Engineer: The target is a putative pre-16S rRNA nuclease from Bacteroidota, possibly just one domain of it.

Target sequence: MGRIMAIDYGLKRVGLSVTDPLQIIASPLTTVAANDTLTFLQTYVKKENVEAFVVGYPTDIKDKNTPIIVAISQFIELLQRNFPDQQIFQHDERYTSKLAAASLVEGGFKKKDRRNKENLDKLSATIILQSFLSSYKRHYI

Starting nanobody: EVQLVESGGGLVQAGESLRLSCAASGSISSDSGWGWYRQPPGKQREGVAAIISPDLIRYAESVKGRFAISKANAKNTVYLQMNSLRPEDTAVYYCKVGVLFGSYWGQGTQVTVSS

In silico complex, binder last:
């Protein structure tokens, strides 16, 4: 059984979160530049056993030509081509940025840390991952 | 910052039971995953059991049917009921929780099972 990785894909930055090997405990991993993401993932899966990627998808954006929707769709195709041994899921990520910001306040982060976009990106990825685990894993237990 | 405190470890004979507890210093979201890991003497730390909710629980194969994990959200506490203990269950048992801003480990509690 391998880790599950959630990806909050953005035009400039990509937030990443992973589970433990039992696929239950989700936590933030890192934030990478969008241009570095493929290389990072290729390196990561060589060192860690990854079973699946979960890509956040903002279902509240209706215009499919919106730059972020196009970028996410292209990124999913890139994952499919480069990671044939991993499953790839899309997951609804509505409101993740607001939830990430609220979670930093709840966790006692300083004001400057709450404004750090890299912290928000990896927190958003963790929200996606926790939500995915709650909906996906019910069928395996 | 979250602090975890394990308790309930000790010395028991094979076939007996123990119940471990792990309490968090602050409120933990009900969406957070909690787990128990163990480090046997001279070996690497390994996963034992993990839980998000009563219908989303995972066990290592070596403990299925003998161990039961549960979570009391109102108490910010996770439990591990360990039945039919064996000498190979001897280890330091660690609690772990994942929250949106990181993951945290407890200090560990010793479980020793004599034959």
């Amino acid at each position: 059984m391998g880790r599950i990785m959630a990806i909050d894909y953005g035009l400039k930055r990509v937030g990443l979160s992973v589970t433990d090997p039992l696929q239950i405990i989700a936590s933030p991993l890192t934030t990478v530049a969008a241009n570095d993401t493929l290389t990072f993932l290729q390196t990561y899966v060589k060192k860690e056993n990854v079973e699946a990627f979960v890509v956040g998808y903002p279902t509240d954006i209706k215009d499919k030509n919106t730059p972020i929707i196009v970028a996410i769709s292209q990124f999913i195709e890139l994952l499919q081509r480069n990671f044939p041994d991993q499953q790839i899921f899309q997951h609804d990520e509505r409101y993740t940025s607001k939830l990430a910001a609220a979670s930093l306040v709840e966790g006692g982060f300083k004001k400057k840390d709450r404004r750090n976009k890299e912290n928000l990106d990896k927190l958003s990825a963790t929200i996606i991952l926790q939500s995915f685990l709650s909906s996906y894993k019910r069928h395996y237990i | 910052e979250v602090q975890l405190v394990e308790s309930g470890g000790g010395l028991v004979q094979a076939g007996e039971s123990l119940r471990l507890s792990c309490a968090a210093s602050g409120s933990i979201s009900s969406d957070s995953g909690w787990g128990w890991y163990r480090q046997p003497p001279g070996k690497q730390r390994e996963g034992v059991a993990a839980i998000i909710s009563p219908d989303l629980i995972r066990y290592a194969e070596s403990v299925k049917g003998r161990f039961a994990i549960s979570k009391a959200n109102a108490k910010n506490t996770v439990y591990l009921q360990m039945n039919s203990l064996r000498p190979e269950d001897t280890a330091v048992y660690y609690c772990k929780v994942g929250v949106l801003f990181g993951s945290y480990w407890g200090q560990g509690t010793q479980v020793t099972v004599s034959s």

Where is the site?

Analyst: It spans the target's loop and strand from D20 to P28, a helical surface including L123, T126, Q130 and L133, and nearby F109. Numbering is sequential along each chain, without an antibody scheme. All structures and binding outcomes here come from computation, and none is measured.

Engineer: The first variant combines I52M and R58Y in CDR2 with G102L in CDR3. I52 rests on target I24 and L133, R58 on M1, I24 and I141, and G102 grazes S27 and P28. What happens?

Analyst: The predicted effect is strongly negative. No reliable binding pose emerges, so there are no new contacts to read and no single swap to blame.

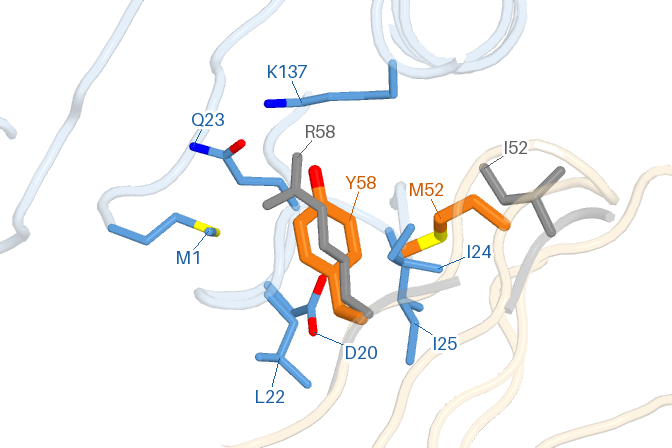
R58Y and I52M on the earlier pose near target I24, with old side chains gray, new ones orange and target residues blue. Dashes in these pictures mark polar contacts in a single prediction; the text goes by what most predictions agree on, which may be fewer bonds.

Engineer: What about L56I, I57A and S103L? Binder L56 brushes target I24, L133, S134 and R138, I57 has no steady contact, and binder S103 skims S27.

Analyst: The calculation favors this variant, making it the best design so far. I56 settles against target S134 and K137, L103 meets S27, and A57 makes no lasting contact. Binder A50 also gains I25, and R58 hydrogen-bonds to Q23. Closer packing may help, though the swaps share the credit.

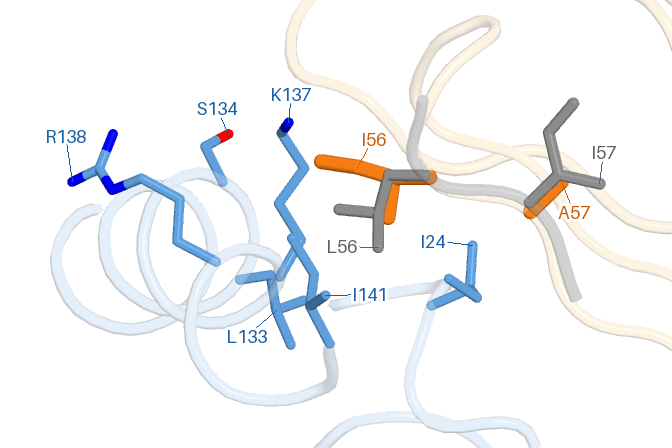
L56I and I57A near target L133, S134 and K137.

Engineer: From that design, I56F puts a ring where isoleucine meets target S134 and K137. How does it fare?

Analyst: It is expected to reduce affinity sharply. The model finds no dependable pose, perhaps because a rigid ring cannot fit beside that helix.

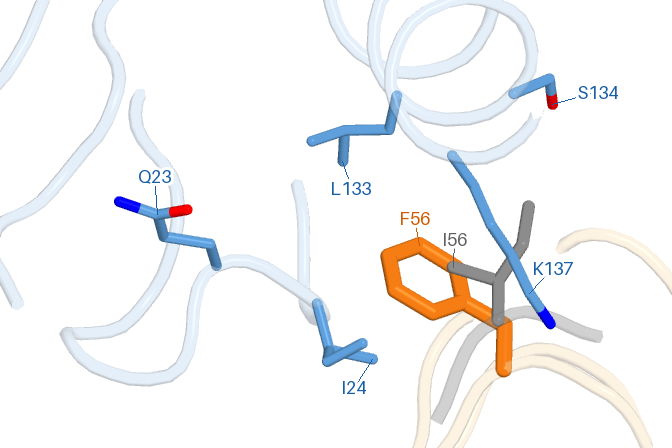
I56F near target I24, S134 and K137.

Engineer: And L103S, returning the leucine on target S27 to serine?

Analyst: The predicted effect is neutral, and L103 stays. Serine only skims S27, so that packing seems dispensable. The earlier gain probably owes more to L56I, I57A or both.

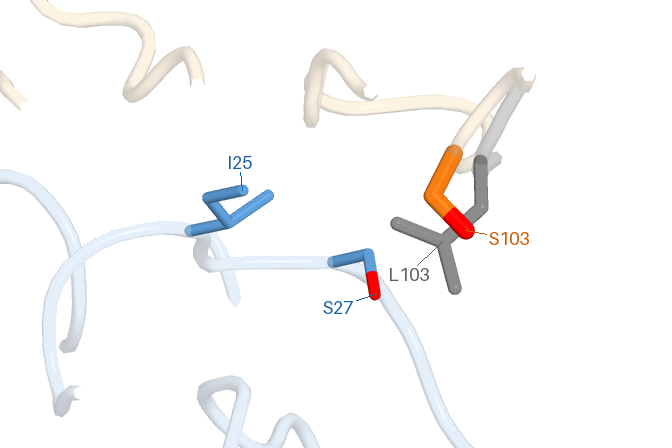
L103S beside target I25 and S27.

Engineer: Next come D55Q and R58W. D55 has no stable partner, while R58 lies against target M1, I24 and Y140 and hydrogen-bonds to Q23.

Analyst: The pair is heavily disfavored by the calculation, with no trustworthy pose. Tryptophan may lack arginine's flexibility and polar reach, but D55Q could contribute too.

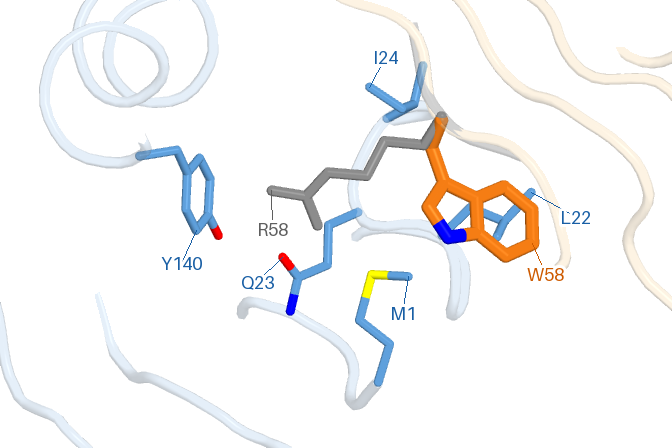
R58W on the earlier pose near target M1, Q23, I24 and Y140.

Engineer: In CDR3, L100 sits on the target's S103, T126 and I127. What does L100Y do?

Analyst: It has a large negative predicted effect. Tyrosine keeps those partners and adds L123, so the contacts alone don't explain it. A bulky ring with a hydroxyl may fit poorly among these helices.

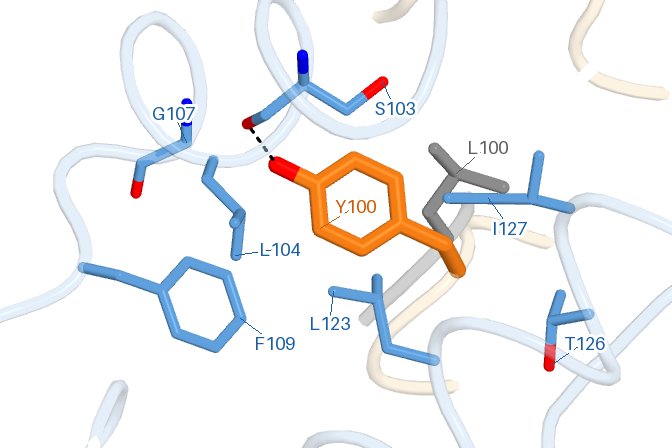
L100Y among target S103, L123, T126 and I127.

Engineer: What about I56W, at the isoleucine against target S134 and K137?

Analyst: The calculation strongly disfavors it, and the pose becomes uncertain. Together with the phenylalanine result, this suggests limited room for aromatic side chains here.

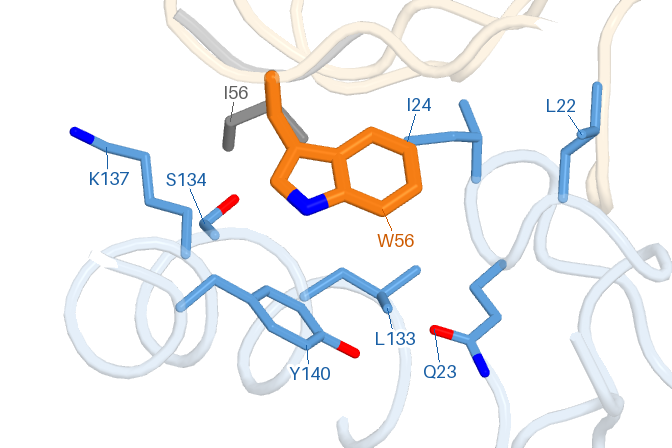
I56W on the earlier pose near target L133, S134 and K137.

Engineer: V99T changes a CDR3 residue that only lightly touches target A26, S27, P28 and T126. Does it matter?

Analyst: It is expected to enhance affinity and joins the best design so far. Threonine keeps the same faint contacts. Elsewhere, binder D31 gains target Q130 and F101 gains L123, while L100 leaves target S103. Replacing a methyl with a hydroxyl may subtly reposition the loop, though no direct contact explains the gain.

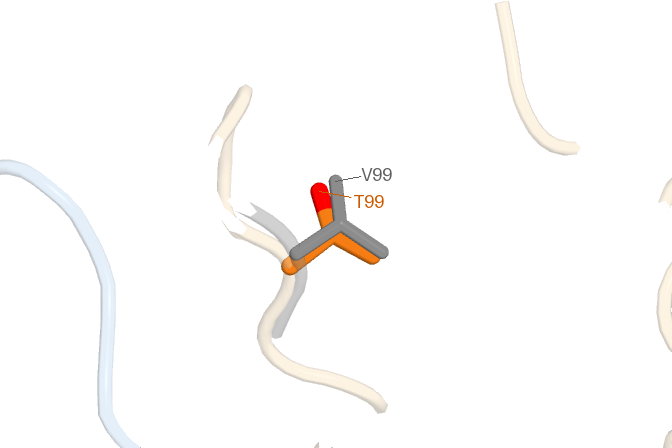
V99T, with no target residue close enough to be drawn.

Engineer: In CDR1, S32 just reaches target Q130. How about S32D?

Analyst: The predicted effect is positive, so D32 is carried forward. It hydrogen-bonds to Q130, probably because its carboxylate reaches farther than serine and is a good acceptor for the glutamine amide. Binder D31 loosens from Q130, and framework Y37 adds packing against target D20.

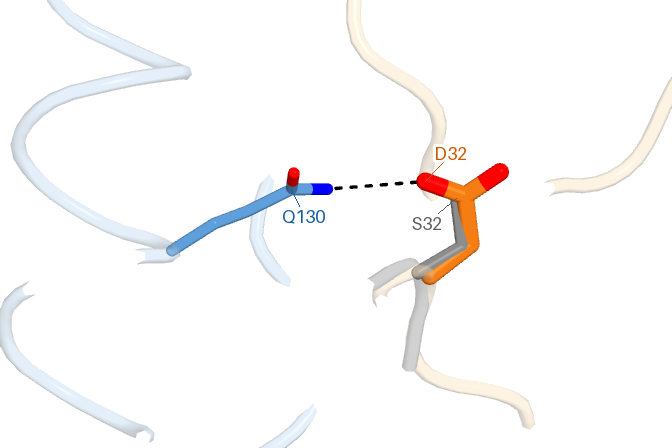
S32D beside target Q130.

Engineer: Now G102L appears alone, at the glycine grazing target S27 and P28.

Analyst: Affinity is expected to fall steeply. Leucine merely brushes P28. Binder F101 picks up target S103 and G107, but I52 loses L133. Glycine may permit a backbone shape or close approach that leucine cannot. This swap could also account for some of the first variant's loss.

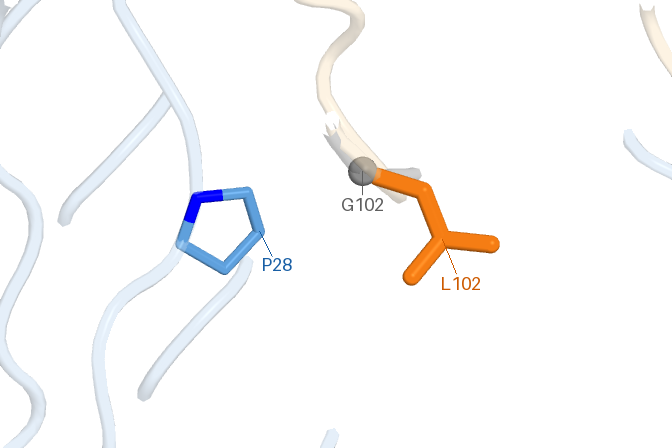
G102L beside target P28.

Engineer: Take D31W with D55R. D31 now has only slight contact with target Q130, as D55 does with I141.

Analyst: This variant is strongly disfavored by the calculation. W31 spreads over target L99, I127 and Q130, with a backbone hydrogen bond to Q130, while R55 finds no steady partner. Meanwhile, binder R58 loses its bond to Q23 and F101 loses L123. The new patch may come at the expense of the existing fit, or the charge reversal at 55 may be costly.

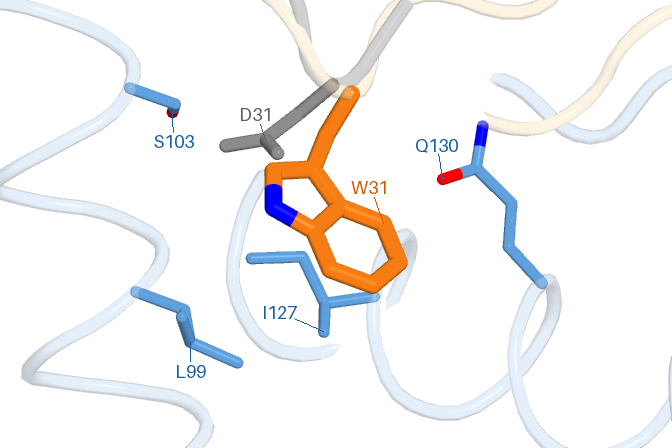
D31W near target L99, I127 and Q130, with the old binder laid onto the new pose.

Engineer: And D31G alone, removing that side chain at the edge of target Q130?

Analyst: Predicted affinity is essentially unchanged, and D31 remains. Glycine still grazes Q130, and binder F101 gains target S103 and G107. The aspartate at 31 seems to contribute little.

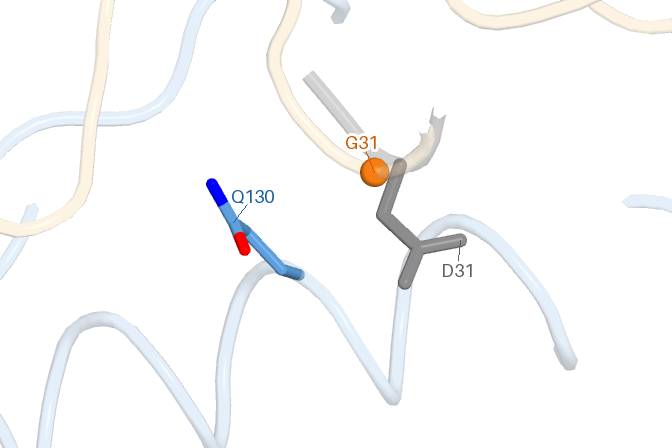
D31G near target Q130.

Engineer: Consider A50T with F101V. A50 nestles against target L22, I24 and I25, and F101 against L104, F109 and L123.

Analyst: The predicted effect is very negative, and no convincing pose forms. Threonine may crowd a greasy patch with a polar branch, and valine may be too short to replace the ring. Either could be responsible.

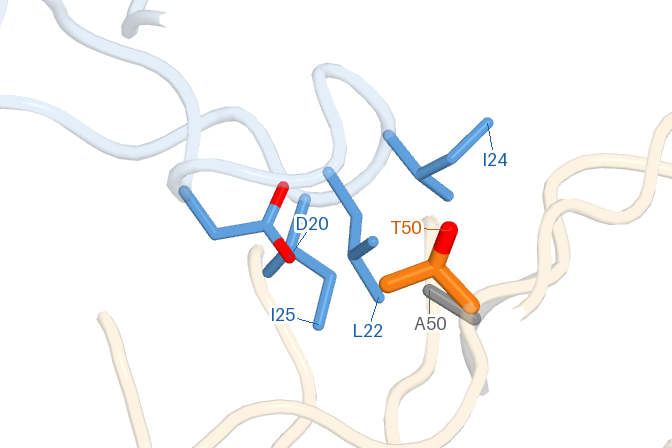
A50T on the earlier pose near target L22, I24 and I25.

Engineer: What of G33A, G35A and A50M? G33 skims target I24 and I25, G35 skims I25, and A50 contacts both plus L22.

Analyst: Together they are expected to reduce affinity greatly, and the model cannot place the binder with confidence. Each adds bulk facing the same target loop, which suggests crowding, although none is isolated.

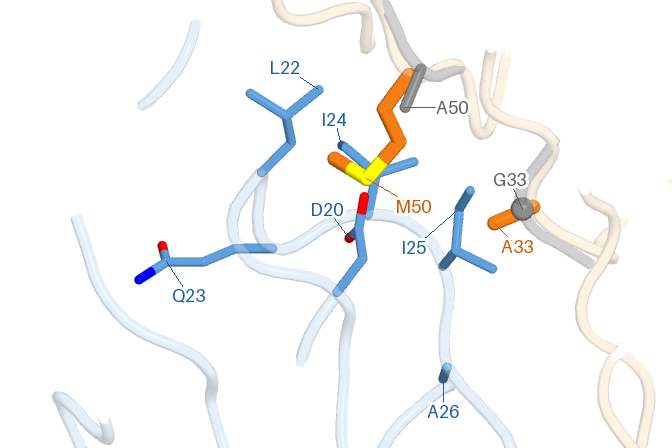
A50M and G33A on the earlier pose near target L22, I24 and I25.

Engineer: Then there are W34M and L100V. W34 scarcely meets target I24 and I25, while L100 lies on L123, T126 and I127.

Analyst: The calculation favors the pair, and both enter the best design so far. M34 just brushes I25. V100 keeps L123 and T126 but gives up I127, and binder R58 gains L22. Smaller side chains may let the surfaces settle together, which fits the tyrosine result at 100, but either swap could supply the benefit.

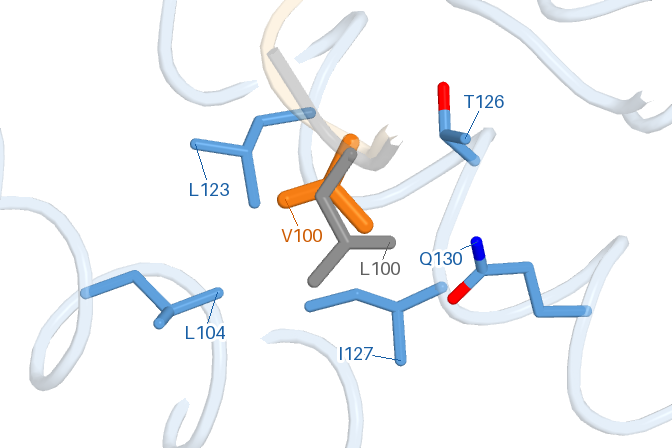
L100V near target L123, T126 and I127.

Engineer: F101 now rests on target F109 and L123. What does F101W bring?

Analyst: The calculation is indifferent, so phenylalanine stays. Tryptophan has the same partners, suggesting that either ring covers this hydrophobic patch adequately.

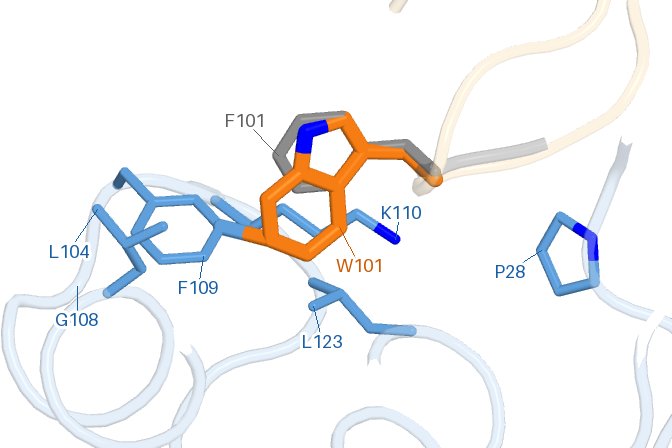
F101W near target L104, F109 and L123.

Engineer: How about V100I with G102P? V100 contacts target L123 and T126, and G102 lightly touches S27 and P28.

Analyst: The predicted effect is severely negative, leaving no reliable pose. Proline is the likelier cause, since it restricts the backbone where leucine is also disfavored, but isoleucine's role remains unresolved.

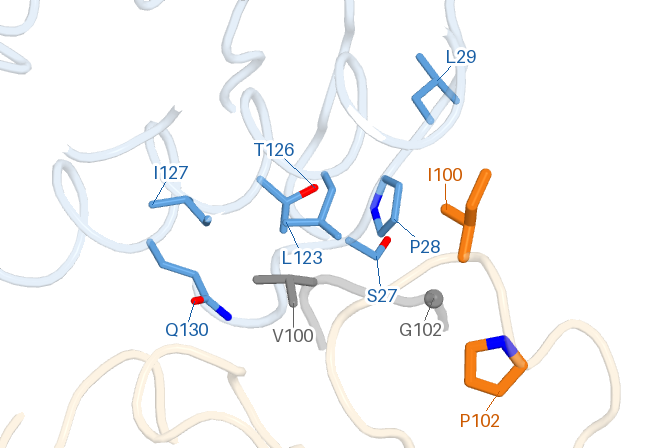
V100I and G102P on the earlier pose near target S27, P28, L123 and T126.

Engineer: Which design comes out best overall?

Analyst: The one carrying S32D, W34M, L56I, I57A, V99T, L100V and S103L. It is expected to bind far better than the start, and its modelled interface is confident.

Final nanobody: EVQLVESGGGLVQAGESLRLSCAASGSISSDDGMGWYRQPPGKQREGVAAIISPDIARYAESVKGRFAISKANAKNTVYLQMNSLRPEDTAVYYCKVGTVFGLYWGQGTQVTVSS

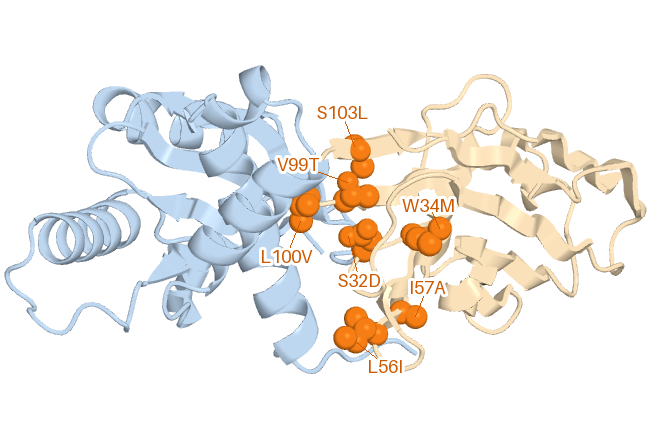
The final complex, with the target pale blue, the binder pale orange and side chains that differ from the start as orange spheres.

Engineer: So what does this target want from a binder?

Analyst: The predictions favor a close hydrophobic fit around target I24 and I25, supplied by small A50, aliphatic I52 and the chain of K96. Flexible R58 covers target M1, L22 and I24 and hydrogen-bonds to the H139 backbone. Two other polar contacts flank this patch: binder Y37 to target D20, and an acceptor, D32, to target Q130.

Along the helices, they favor compact aliphatic side chains, I56 against target S134 and V100 against L123 and T126, with an aromatic ring at binder 101 for F109 and L123. Threonine is preferred to valine at binder 99, while 31 tolerates glycine and 103 serine.

They argue against aromatics at binder 56, tyrosine at 100 and replacing G102. Enlarging G33, G35 or A50, or putting a ring at 58, also looks risky, though that evidence comes only from combined swaps. On this surface, extra contacts alone are a poor guide to predicted affinity.